# Substitutions at a nanobody interface with Strongyloides ubiquitin-related modifier 1

The target was the ubiquitin-related modifier 1 homolog from Strongyloides. Its site combined strand, helix and loop residues, with hydrophobic side chains alongside polar and charged ones. The binder was a 124-residue nanobody (VHH).

Target sequence: MEVELQFGGGVEMIFNNQKSIKINLDNNKKWTVKDILEWLLENLMKDCETPEIFIVNGNVRPGILVLINDCDWEILDGVNTVINNNDVITFISTLHGG

Starting nanobody: QVQLVESGGGLVQTGDSLRLSCAASGRSLSNDEVGWFRQAPGKERELVAAIYPPLVEPYYADFAKGRFTISRDNAKNMLYLRMSSLKPEDTAVYYCAARRSKGFLSSEKTVDYWGQGTQVTVSS

The predicted pose of the binder on its target:
């Protein structure tokens, strides 16, 4: 199962400034966004000293926008949204406002 | 114990192509993150390209995009770097590198095994 992950607003710094990566996931299980966040922590973020700038307690840090195929995940099932082959998940950190 | 041996370096002219090879022995690298680093005189060792098994596509540093291609032959336990449109600034010692543990091969601090290096010199 291939999934494209897109990063913006500074999140890409965790991933060597790559704004888009495609990952292979095991087809033998159902993947939710929560499962993918856990996968990121264990596979691509092992050396990240400050993972909390992106992922906190199985969720994104407050202030990170999440889109699934350009649809805000809050319209779907949020962190429990099921991800399918060739889906695109976008994570964008928004600027801290005053 | 993993041993990495680079070959294919040499003196070439600006615009030439060159293919570097890295032979691995002691274990299969098929599930490891593998890549190429380079070090120009007086500079730090920098990542050129890497293959990480969970990623569909290889990683390339900006200077390598469009000119260099990393590939791997798991049956022969070989890693390659095909370099085209070479420039004098590509002159460096090129190192094969591998990481056994999960993680991204992003800097020399993440490398578990280094090759001895092969010199590439690009003349104008």
């Amino acid at each position: 199962m291939e999934v494209e992950l897109q990063f913006g607003g500074g999140v890409e710094m965790i991933f060597n400034n790559q704004k888009s990566i495609k990952i292979n996931l095991d087809n033998n299980k159902k993947w939710t966004v929560k499962d993918i966040l856990e996968w990121l922590l264990e596979n691509l973020m092992k050396d990240c000293e400050t993972p909390e700038i992106f992922i906190v307690n199985g969720n994104v840090r407050p202030g990170i926008l999440v889109l699934i195929n350009d649809c805000d995940w809050e319209i779907l099932d949020g962190v429990n949204t099921v991800i399918n082959n060739n889906d695109v998940i976008t994570f964008i950190s928004t600027l801290h406002g005053g | 114990q993993v041993q990495l041996v680079e070959s294919g370096g040499g003196l070439v002219q600006t615009g030439d192509s060159l293919r570097l090879s890295c032979a691995a022995s002691g274990r299969s690298l098929s599930n490891d993150e593998v890549g190429w680093f380079r070090q120009a005189p007086g500079k730090e060792r920098e990542l050129v390209a890497a293959i990480y098994p969970p990623l569909v596509e290889p990683y390339y540093a900006d200077f390598a995009k469009g000119r260099f291609t990393i590939s791997r032959d798991n049956a022969k336990n070989m890693l390659y770097l095909r370099m085209s449109s070479l420039k004098p600034e590509d002159t460096a010692v090129y190192y094969c590198a591998a990481r056994r543990s999960k993680g991204f091969l992003s800097s020399e601090k993440t490398v578990d095994y280094w090759g001895q290096g092969t010199q590439v010199t690009v003349s104008s």

All structures, and all gains and losses in binding, were computed rather than measured. Numbering is sequential along each chain and follows no antibody scheme. Each candidate was made from the baseline, the best design up to that point.

## The CDR2 and CDR3 contact surfaces

The first candidate carried Y59A in CDR2, where the tyrosine had rested against target loop residues N16 and Q18. Judged against the baseline, Y59A was predicted to confer diminished binding. Alanine only grazed Q18, suggesting that it was too short to replace the ring. Elsewhere, binder K102 and T110 gained contacts with target K46 and D47, respectively, while binder R99 came close to the like charge of K46.

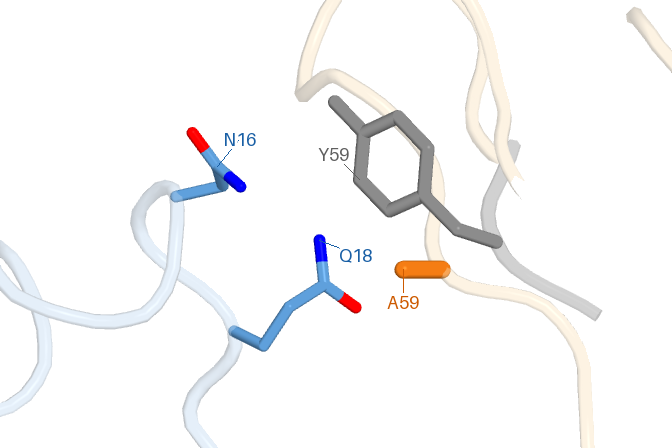
Binder Y59A beside target N16 and Q18, with the old side chain in gray, the new one in orange and target residues in blue. Dashes in these pictures mark polar contacts in a single prediction; only those that persist from model to model count as bonds in the text.

L55Y replaced a CDR2 leucine that lay against target helix residue L44. Set against the baseline, this variant was modelled as a much weaker binder. The tyrosine could not be placed reliably, so poor accommodation of its rigid ring was only a possible explanation.

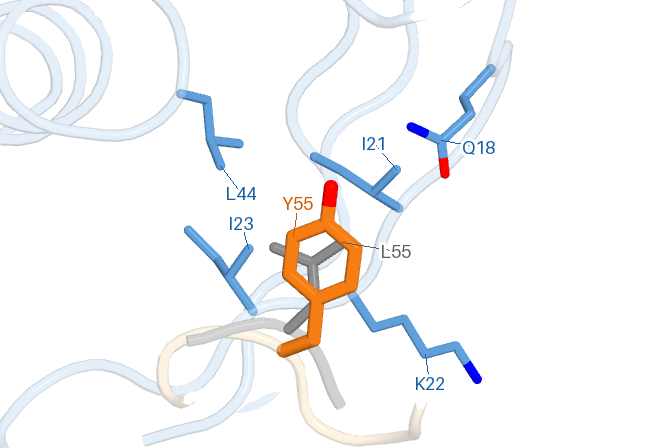
Binder L55Y with target I21, I23 and L44.

G103S added a side chain to a CDR3 glycine that had only brushed target N43 and D47. Calculations indicated that it disfavored complex formation relative to the baseline. No dependable geometry emerged for the serine. Glycine permits backbone angles that other residues resist, and the loop may have relied on that freedom.

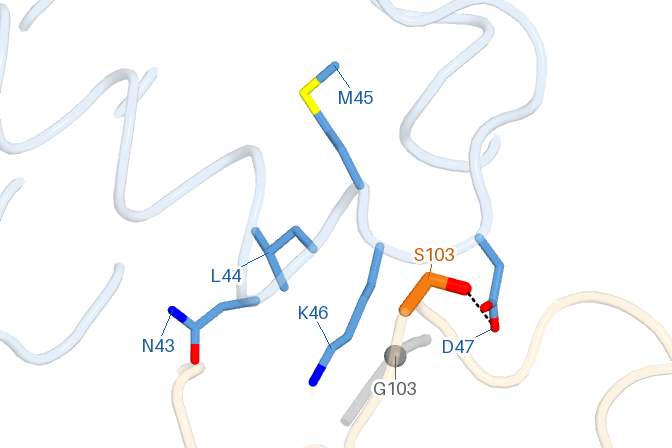
Binder G103S alongside target residues N43 to D47.

P54V and R99K were introduced together. In CDR2, P54 had formed a backbone hydrogen bond with target N24 and leaned on W39, while R99 in CDR3 had formed a salt bridge with target D47. Binding was expected to be stronger than the baseline's, and both substitutions were carried forward. The new residues preserved those contacts, binder L55 shifted from target L44 to I23, and binder S106 met target N16. Releasing proline's backbone constraint may have let CDR2 settle differently, but neither substitution was tested alone.

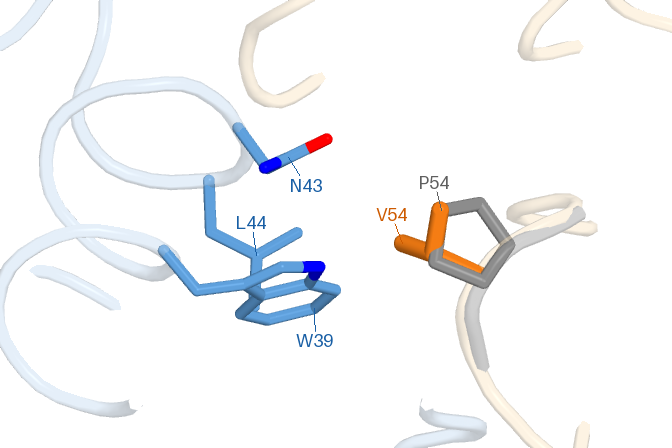
Binder P54V near target W39, N43 and L44.

## The target strands and neighboring hydrophobic residues

V56Q altered a CDR2 valine that sat against target E2 and K22 and shared a backbone hydrogen bond with K22. The substitution was predicted to make the nanobody bind far worse than the baseline. The glutamine's position was unresolved, leaving no contacts to explain the result, although valine's preference for an extended backbone may have suited this strand pairing.

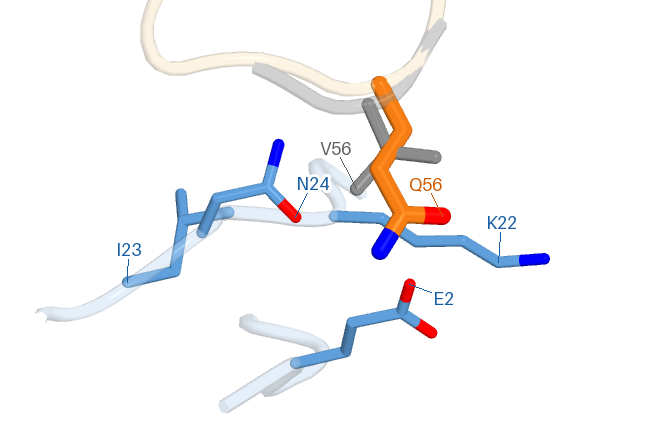
Binder V56Q with target E2, K22, I23 and N24.

Y59R exchanged a tyrosine that now hydrogen-bonded to target N16 and rested on Q18. Judged against the baseline, it conferred sharply diminished binding in the calculations. The arginine had no reliable placement. A long, flexible cation may have been a poor replacement for the ring's packing surface.

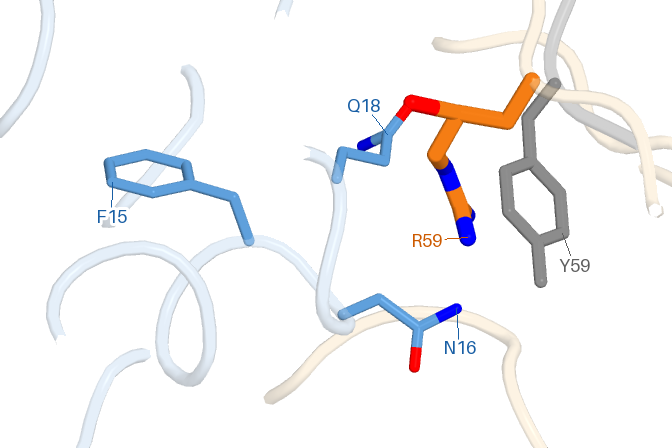
Binder Y59R near target F15, N16 and Q18.

The next candidate combined V54L, G103A and F104S. Binder V54 had contacted target N24 and W39, G103 had made a backbone hydrogen bond with target N43, and F104 in CDR3 had lain against target F15, N16 and L44. Set against the baseline, the variant was predicted to be a far weaker binder. None of the new residues could be positioned with confidence. Loss of the phenyl ring and restriction of the loop were plausible causes that could not be separated from the change at position 54.

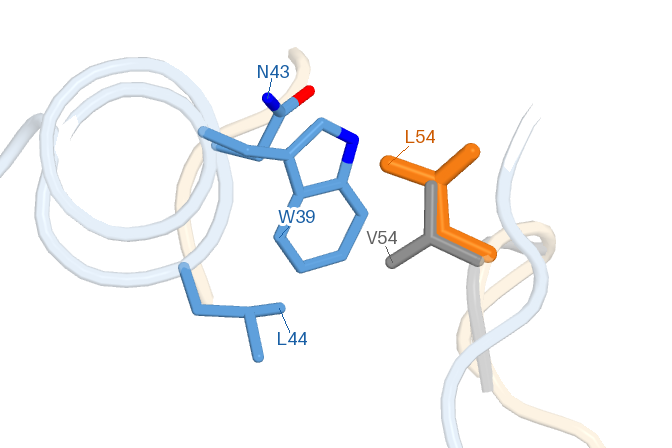
Binder V54L beside target W39, N43 and L44.

V56S was paired with S106T, replacing the valine against target E2 and K22 and the CDR3 serine against target N16. Calculations indicated that the pair disfavored complex formation relative to the baseline. Binder S56 kept the backbone bond to K22 and hydrogen-bonded to target E2 and N24, while T106 scarcely reached N16. Hydrogen bonds must compete with water, and these may not have repaid the lost packing.

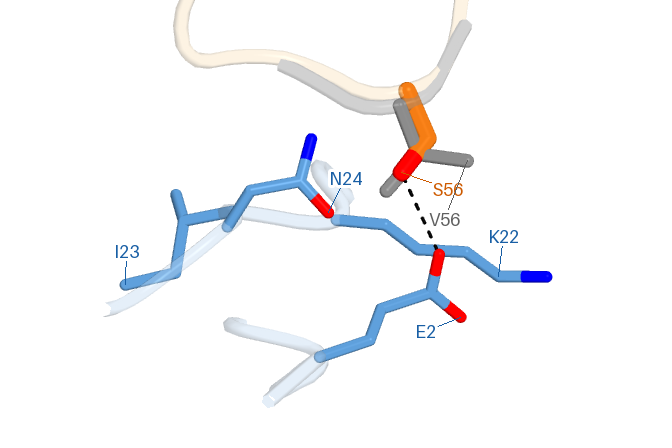
Binder V56S with target E2, K22 and N24.

L55Q and F104Y changed the leucine on target I21 and I23 and the phenylalanine on target F15, N16 and L44. Binding was expected to be weaker than the baseline's. Binder Q55 retained only I21. Y104 kept F15 and L44 and hydrogen-bonded to target Q18 and, through its backbone, D47, while binder S106 lost N16. Placing a polar amide beside the isoleucines may have cost more than the new bonds returned.

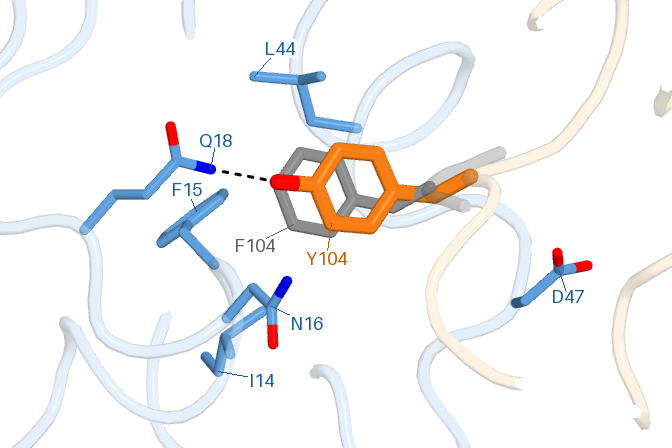
Binder F104Y among target F15, Q18, L44 and D47.

## The target's helical surface and flanking loops

E33N, K99R and S106T came together. E33 in CDR1 had made no persistent target contact, K99 had formed the salt bridge with target D47, and S106 had touched target N16. The combination was predicted to make the nanobody bind better, and it became the baseline.

Binder N33 also lacked a steady contact, R99 kept the salt bridge, T106 lay against N16, and L55 regained target L44. These similar contacts did not clearly explain the gain. Removing a negative charge at position 33 might have acted indirectly, but no substitution could be credited alone.

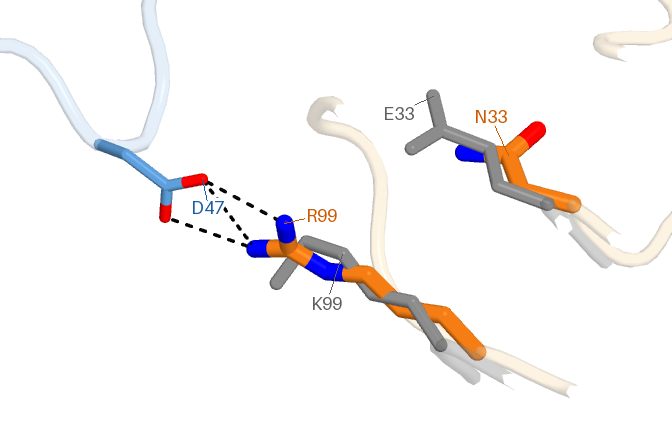
Binder K99R and E33N, shown with target D47.

Y59H and R99Y replaced the tyrosine on target Q18 and the arginine paired with target D47. Judged against the baseline, they were computed to confer greatly diminished binding. Binder H59 stayed on Q18 and hydrogen-bonded to it, whereas Y99 had no lasting partner. Binder S101 gained a hydrogen bond to D47, and K102 lost its bond to target N43. The missing salt bridge was a likely contributor, although the histidine could not be excluded.

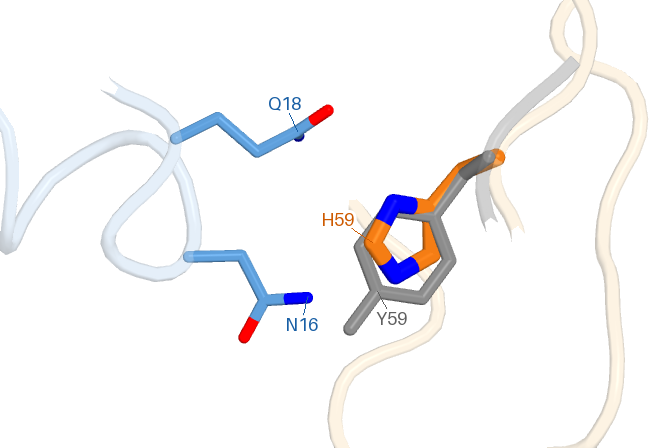
Binder Y59H next to target N16 and Q18.

V54Y and G103F placed aromatic rings where valine had contacted target N24 and W39 and glycine had skimmed target N43 and D47. Set against the baseline, this variant was modelled as a much weaker binder. Neither residue adopted a trustworthy pose. Crowding near the target helix was conceivable but could not be confirmed.

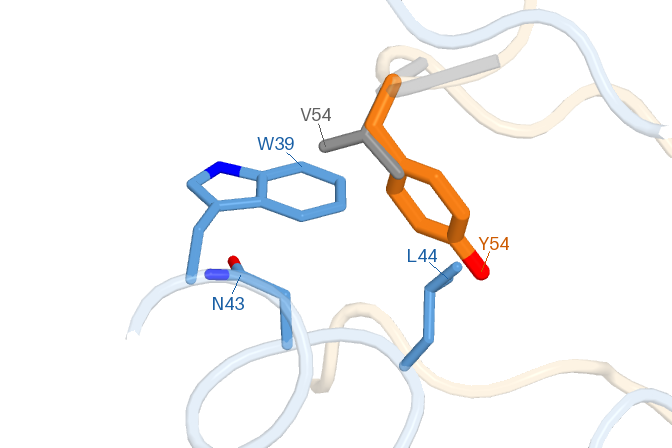
Binder V54Y with target W39, N43 and L44.

Another candidate carried V54E, V56Y and F104L. The original residues had engaged target N24 and W39, E2 and K22, and F15 and L44, respectively. Calculations indicated that the set disfavored complex formation relative to the baseline. All those contacts persisted, and binder Y56 added target I23 and N24, L55 added I21, and Y59 added N16. The contacts therefore did not explain the decline, though stripping water from a glutamate beside W39 may have been costly.

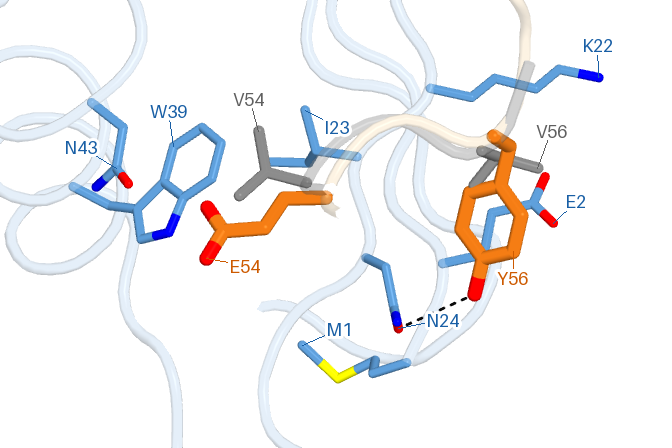
Binder V56Y and V54E near target E2, K22, N24 and W39.

K102Y, F104V and T106H all fell in CDR3. The lysine had touched and hydrogen-bonded to target N43, the phenylalanine had spanned target F15 and L44, and the threonine had met target N16. Binding was expected to be far weaker than the baseline's. Y102 moved to target K46, V104 reached only L44, and H106 stayed on N16. Binder E57 also lost its salt bridge with target K22. Reduced hydrophobic coverage and lost polar bonds probably acted together.

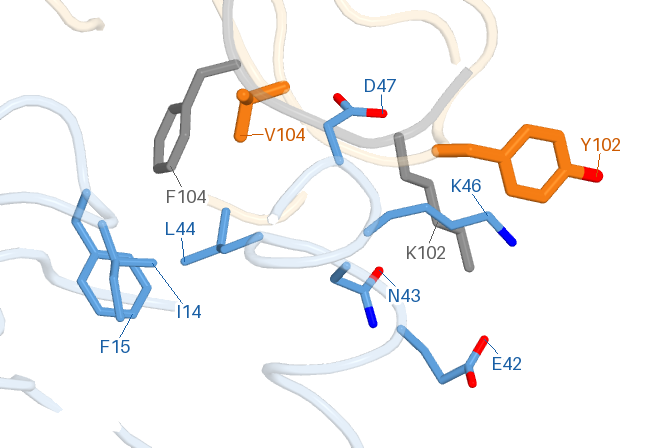
Binder F104V and K102Y with target F15, N43, L44 and K46.

L55F and K102F replaced the leucine on target I23 and L44 and the lysine bonded to target N43. They were predicted to make the nanobody bind much worse than the baseline. F55 contacted target I21, I23 and L44, and binder V56 gained I23. F102 lay against target N43 and K46 without the hydrogen bond. That loss, or an awkward fit of the ring at position 55, may have outweighed the added packing.

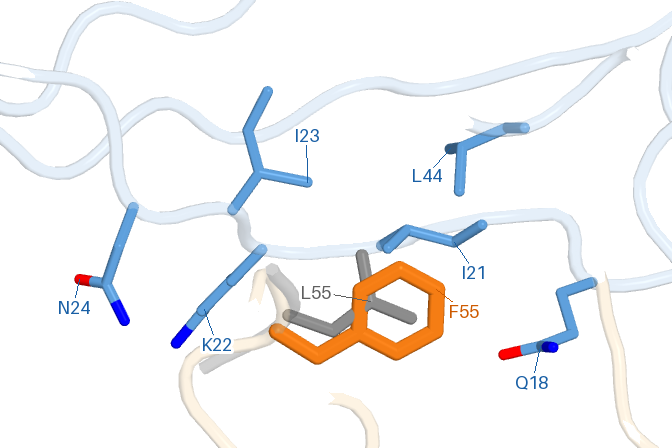
Binder L55F among target I21, I23 and L44.

## Contacts around target Q18 and N43

Y59S, K102E and F104Y altered the residues on target Q18, on N43, and on F15 and L44, respectively. Judged against the baseline, they were predicted to confer diminished binding. S59 hardly reached Q18, E102 stayed on N43 and formed a salt bridge with target K46, and Y104 added target N16 and a hydrogen bond to Q18. Binder E57 lost its bridge to target K22. As with alanine, a short residue at position 59 may have left too little packing.

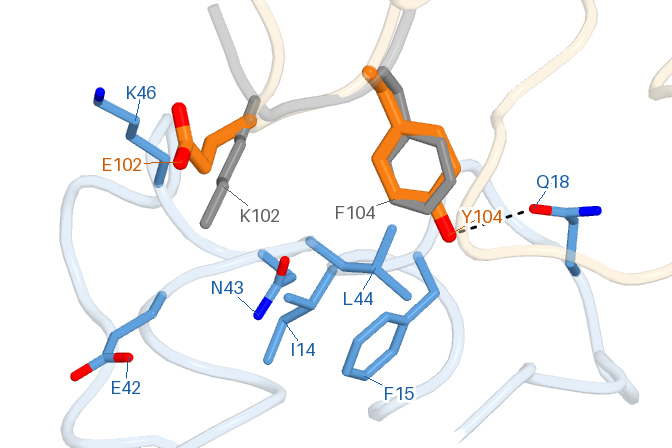
Binder F104Y and K102E with target F15, Q18, N43 and K46.

Y59I, on its own, replaced the tyrosine resting on target Q18. Set against the baseline, the variant was predicted to be a stronger binder, and it was carried forward. Isoleucine lay against the same glutamine, so no new partner accounted for the gain. Its compact, branched hydrocarbon may have fitted better than the ring while offering more surface than alanine or serine.

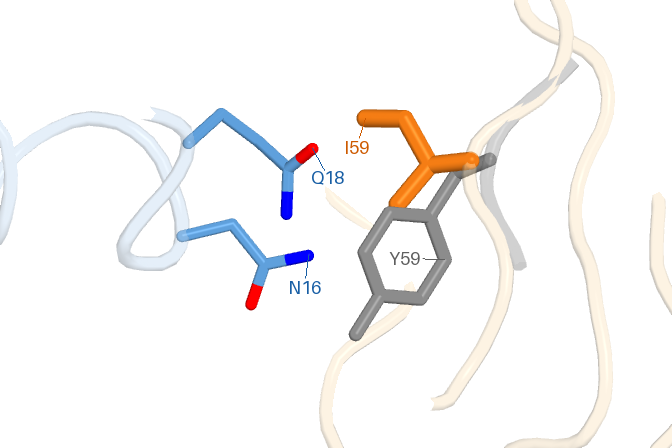
Binder Y59I beside target N16 and Q18.

K102R was combined with G103D. In this baseline the lysine formed a salt bridge with target E42 as well as bonding to N43, and the glycine lightly touched target N43 and D47. Calculations indicated that the pair disfavored complex formation. R102 kept N43 but lost E42. D103 hydrogen-bonded to the target backbone at N43, K46 and D47, yet sat close to the negative charge of D47. Repulsion and the missing salt bridge plausibly outweighed those bonds.

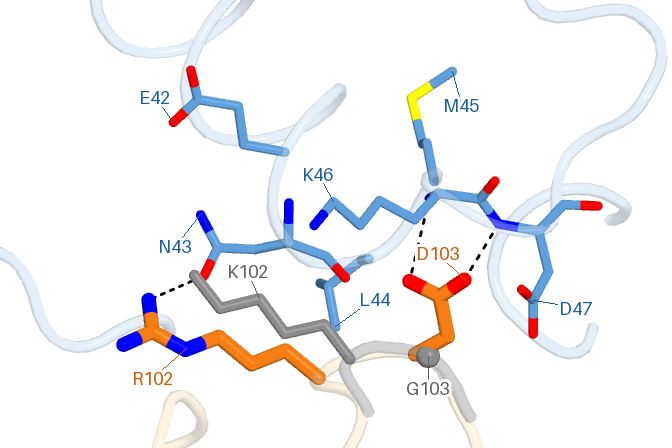
Binder G103D and K102R near target E42, N43, K46 and D47.

V54L and L55Y enlarged adjacent CDR2 residues, the valine at target N24 and W39 and the leucine at target I21, I23 and L44. Binding was expected to be far weaker than the baseline's. Both positions kept their partners, L54 added target N43, and Y55 hydrogen-bonded to target Q18 and, through its backbone, N24. However, binder I59 lost Q18 and F104 lost target N16, suggesting that the extra bulk disturbed neighboring contacts.

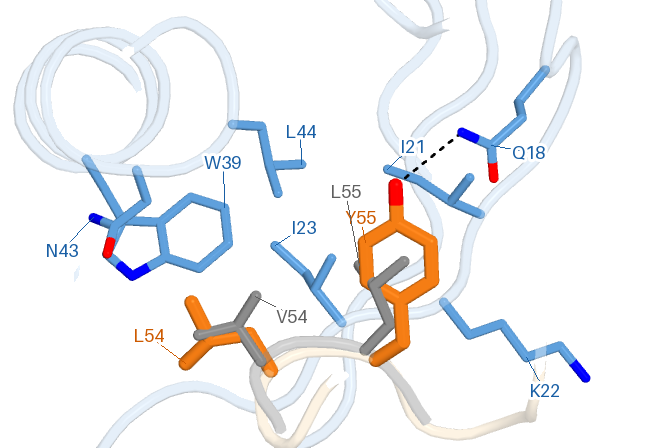
Binder L55Y and V54L with target Q18, I21, I23, W39 and L44.

## The assembled interface

The best design overall was the Y59I candidate, which differed from the start by E33N, P54V, Y59I and S106T, position 99 having returned to arginine. It was predicted to bind far better than the starting nanobody, and its interface was modelled with confidence.

Final nanobody: QVQLVESGGGLVQTGDSLRLSCAASGRSLSNDNVGWFRQAPGKERELVAAIYPVLVEPIYADFAKGRFTISRDNAKNMLYLRMSSLKPEDTAVYYCAARRSKGFLTSEKTVDYWGQGTQVTVSS

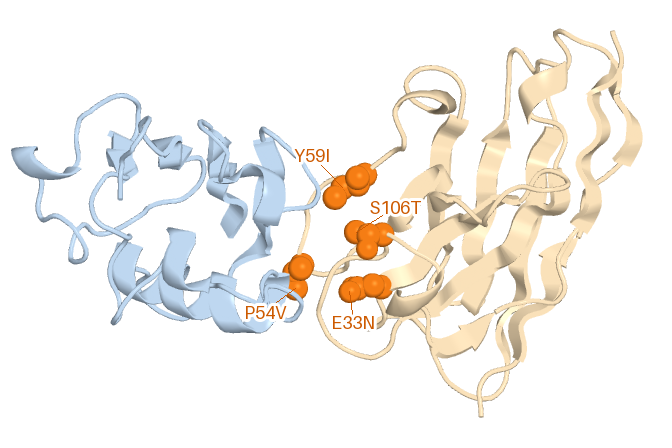
The whole final complex, with the target in pale blue, the binder in pale orange and side chains that differ from the start as orange spheres.

In CDR2, the predictions favored medium-sized aliphatic side chains and backbone pairing with the target strand. Binder V54 and V56 hydrogen-bonded to the backbones of target N24 and K22, with V54 resting on W39 and V56 on E2 and K22. Binder L55 covered target I21, I23 and L44, and I59 lay against target Q18.

In CDR3, they favored glycine at 103 and phenylalanine at 104, the latter spanning target F15, N16 and L44, with a small residue such as threonine at 106 beside N16. Complementary charges completed the interface: binder E57 with target K22, R99 with target D47, and K102 with target E42. Both lysine and arginine maintained the bridge at position 99.

The predictions argued against tyrosine at binder position 55, glutamine at 56, alanine or arginine at 59, and serine at 103. Less directly, because the evidence came from combined substitutions, they discouraged larger residues at 54, other side chains at 103, loss of the positive charge at 99, and replacement of K102 or F104. Extra hydrogen bonds or broader contact often accompanied weaker predicted binding, so the calculations favored compact hydrophobic fit and matched charges over added bulk.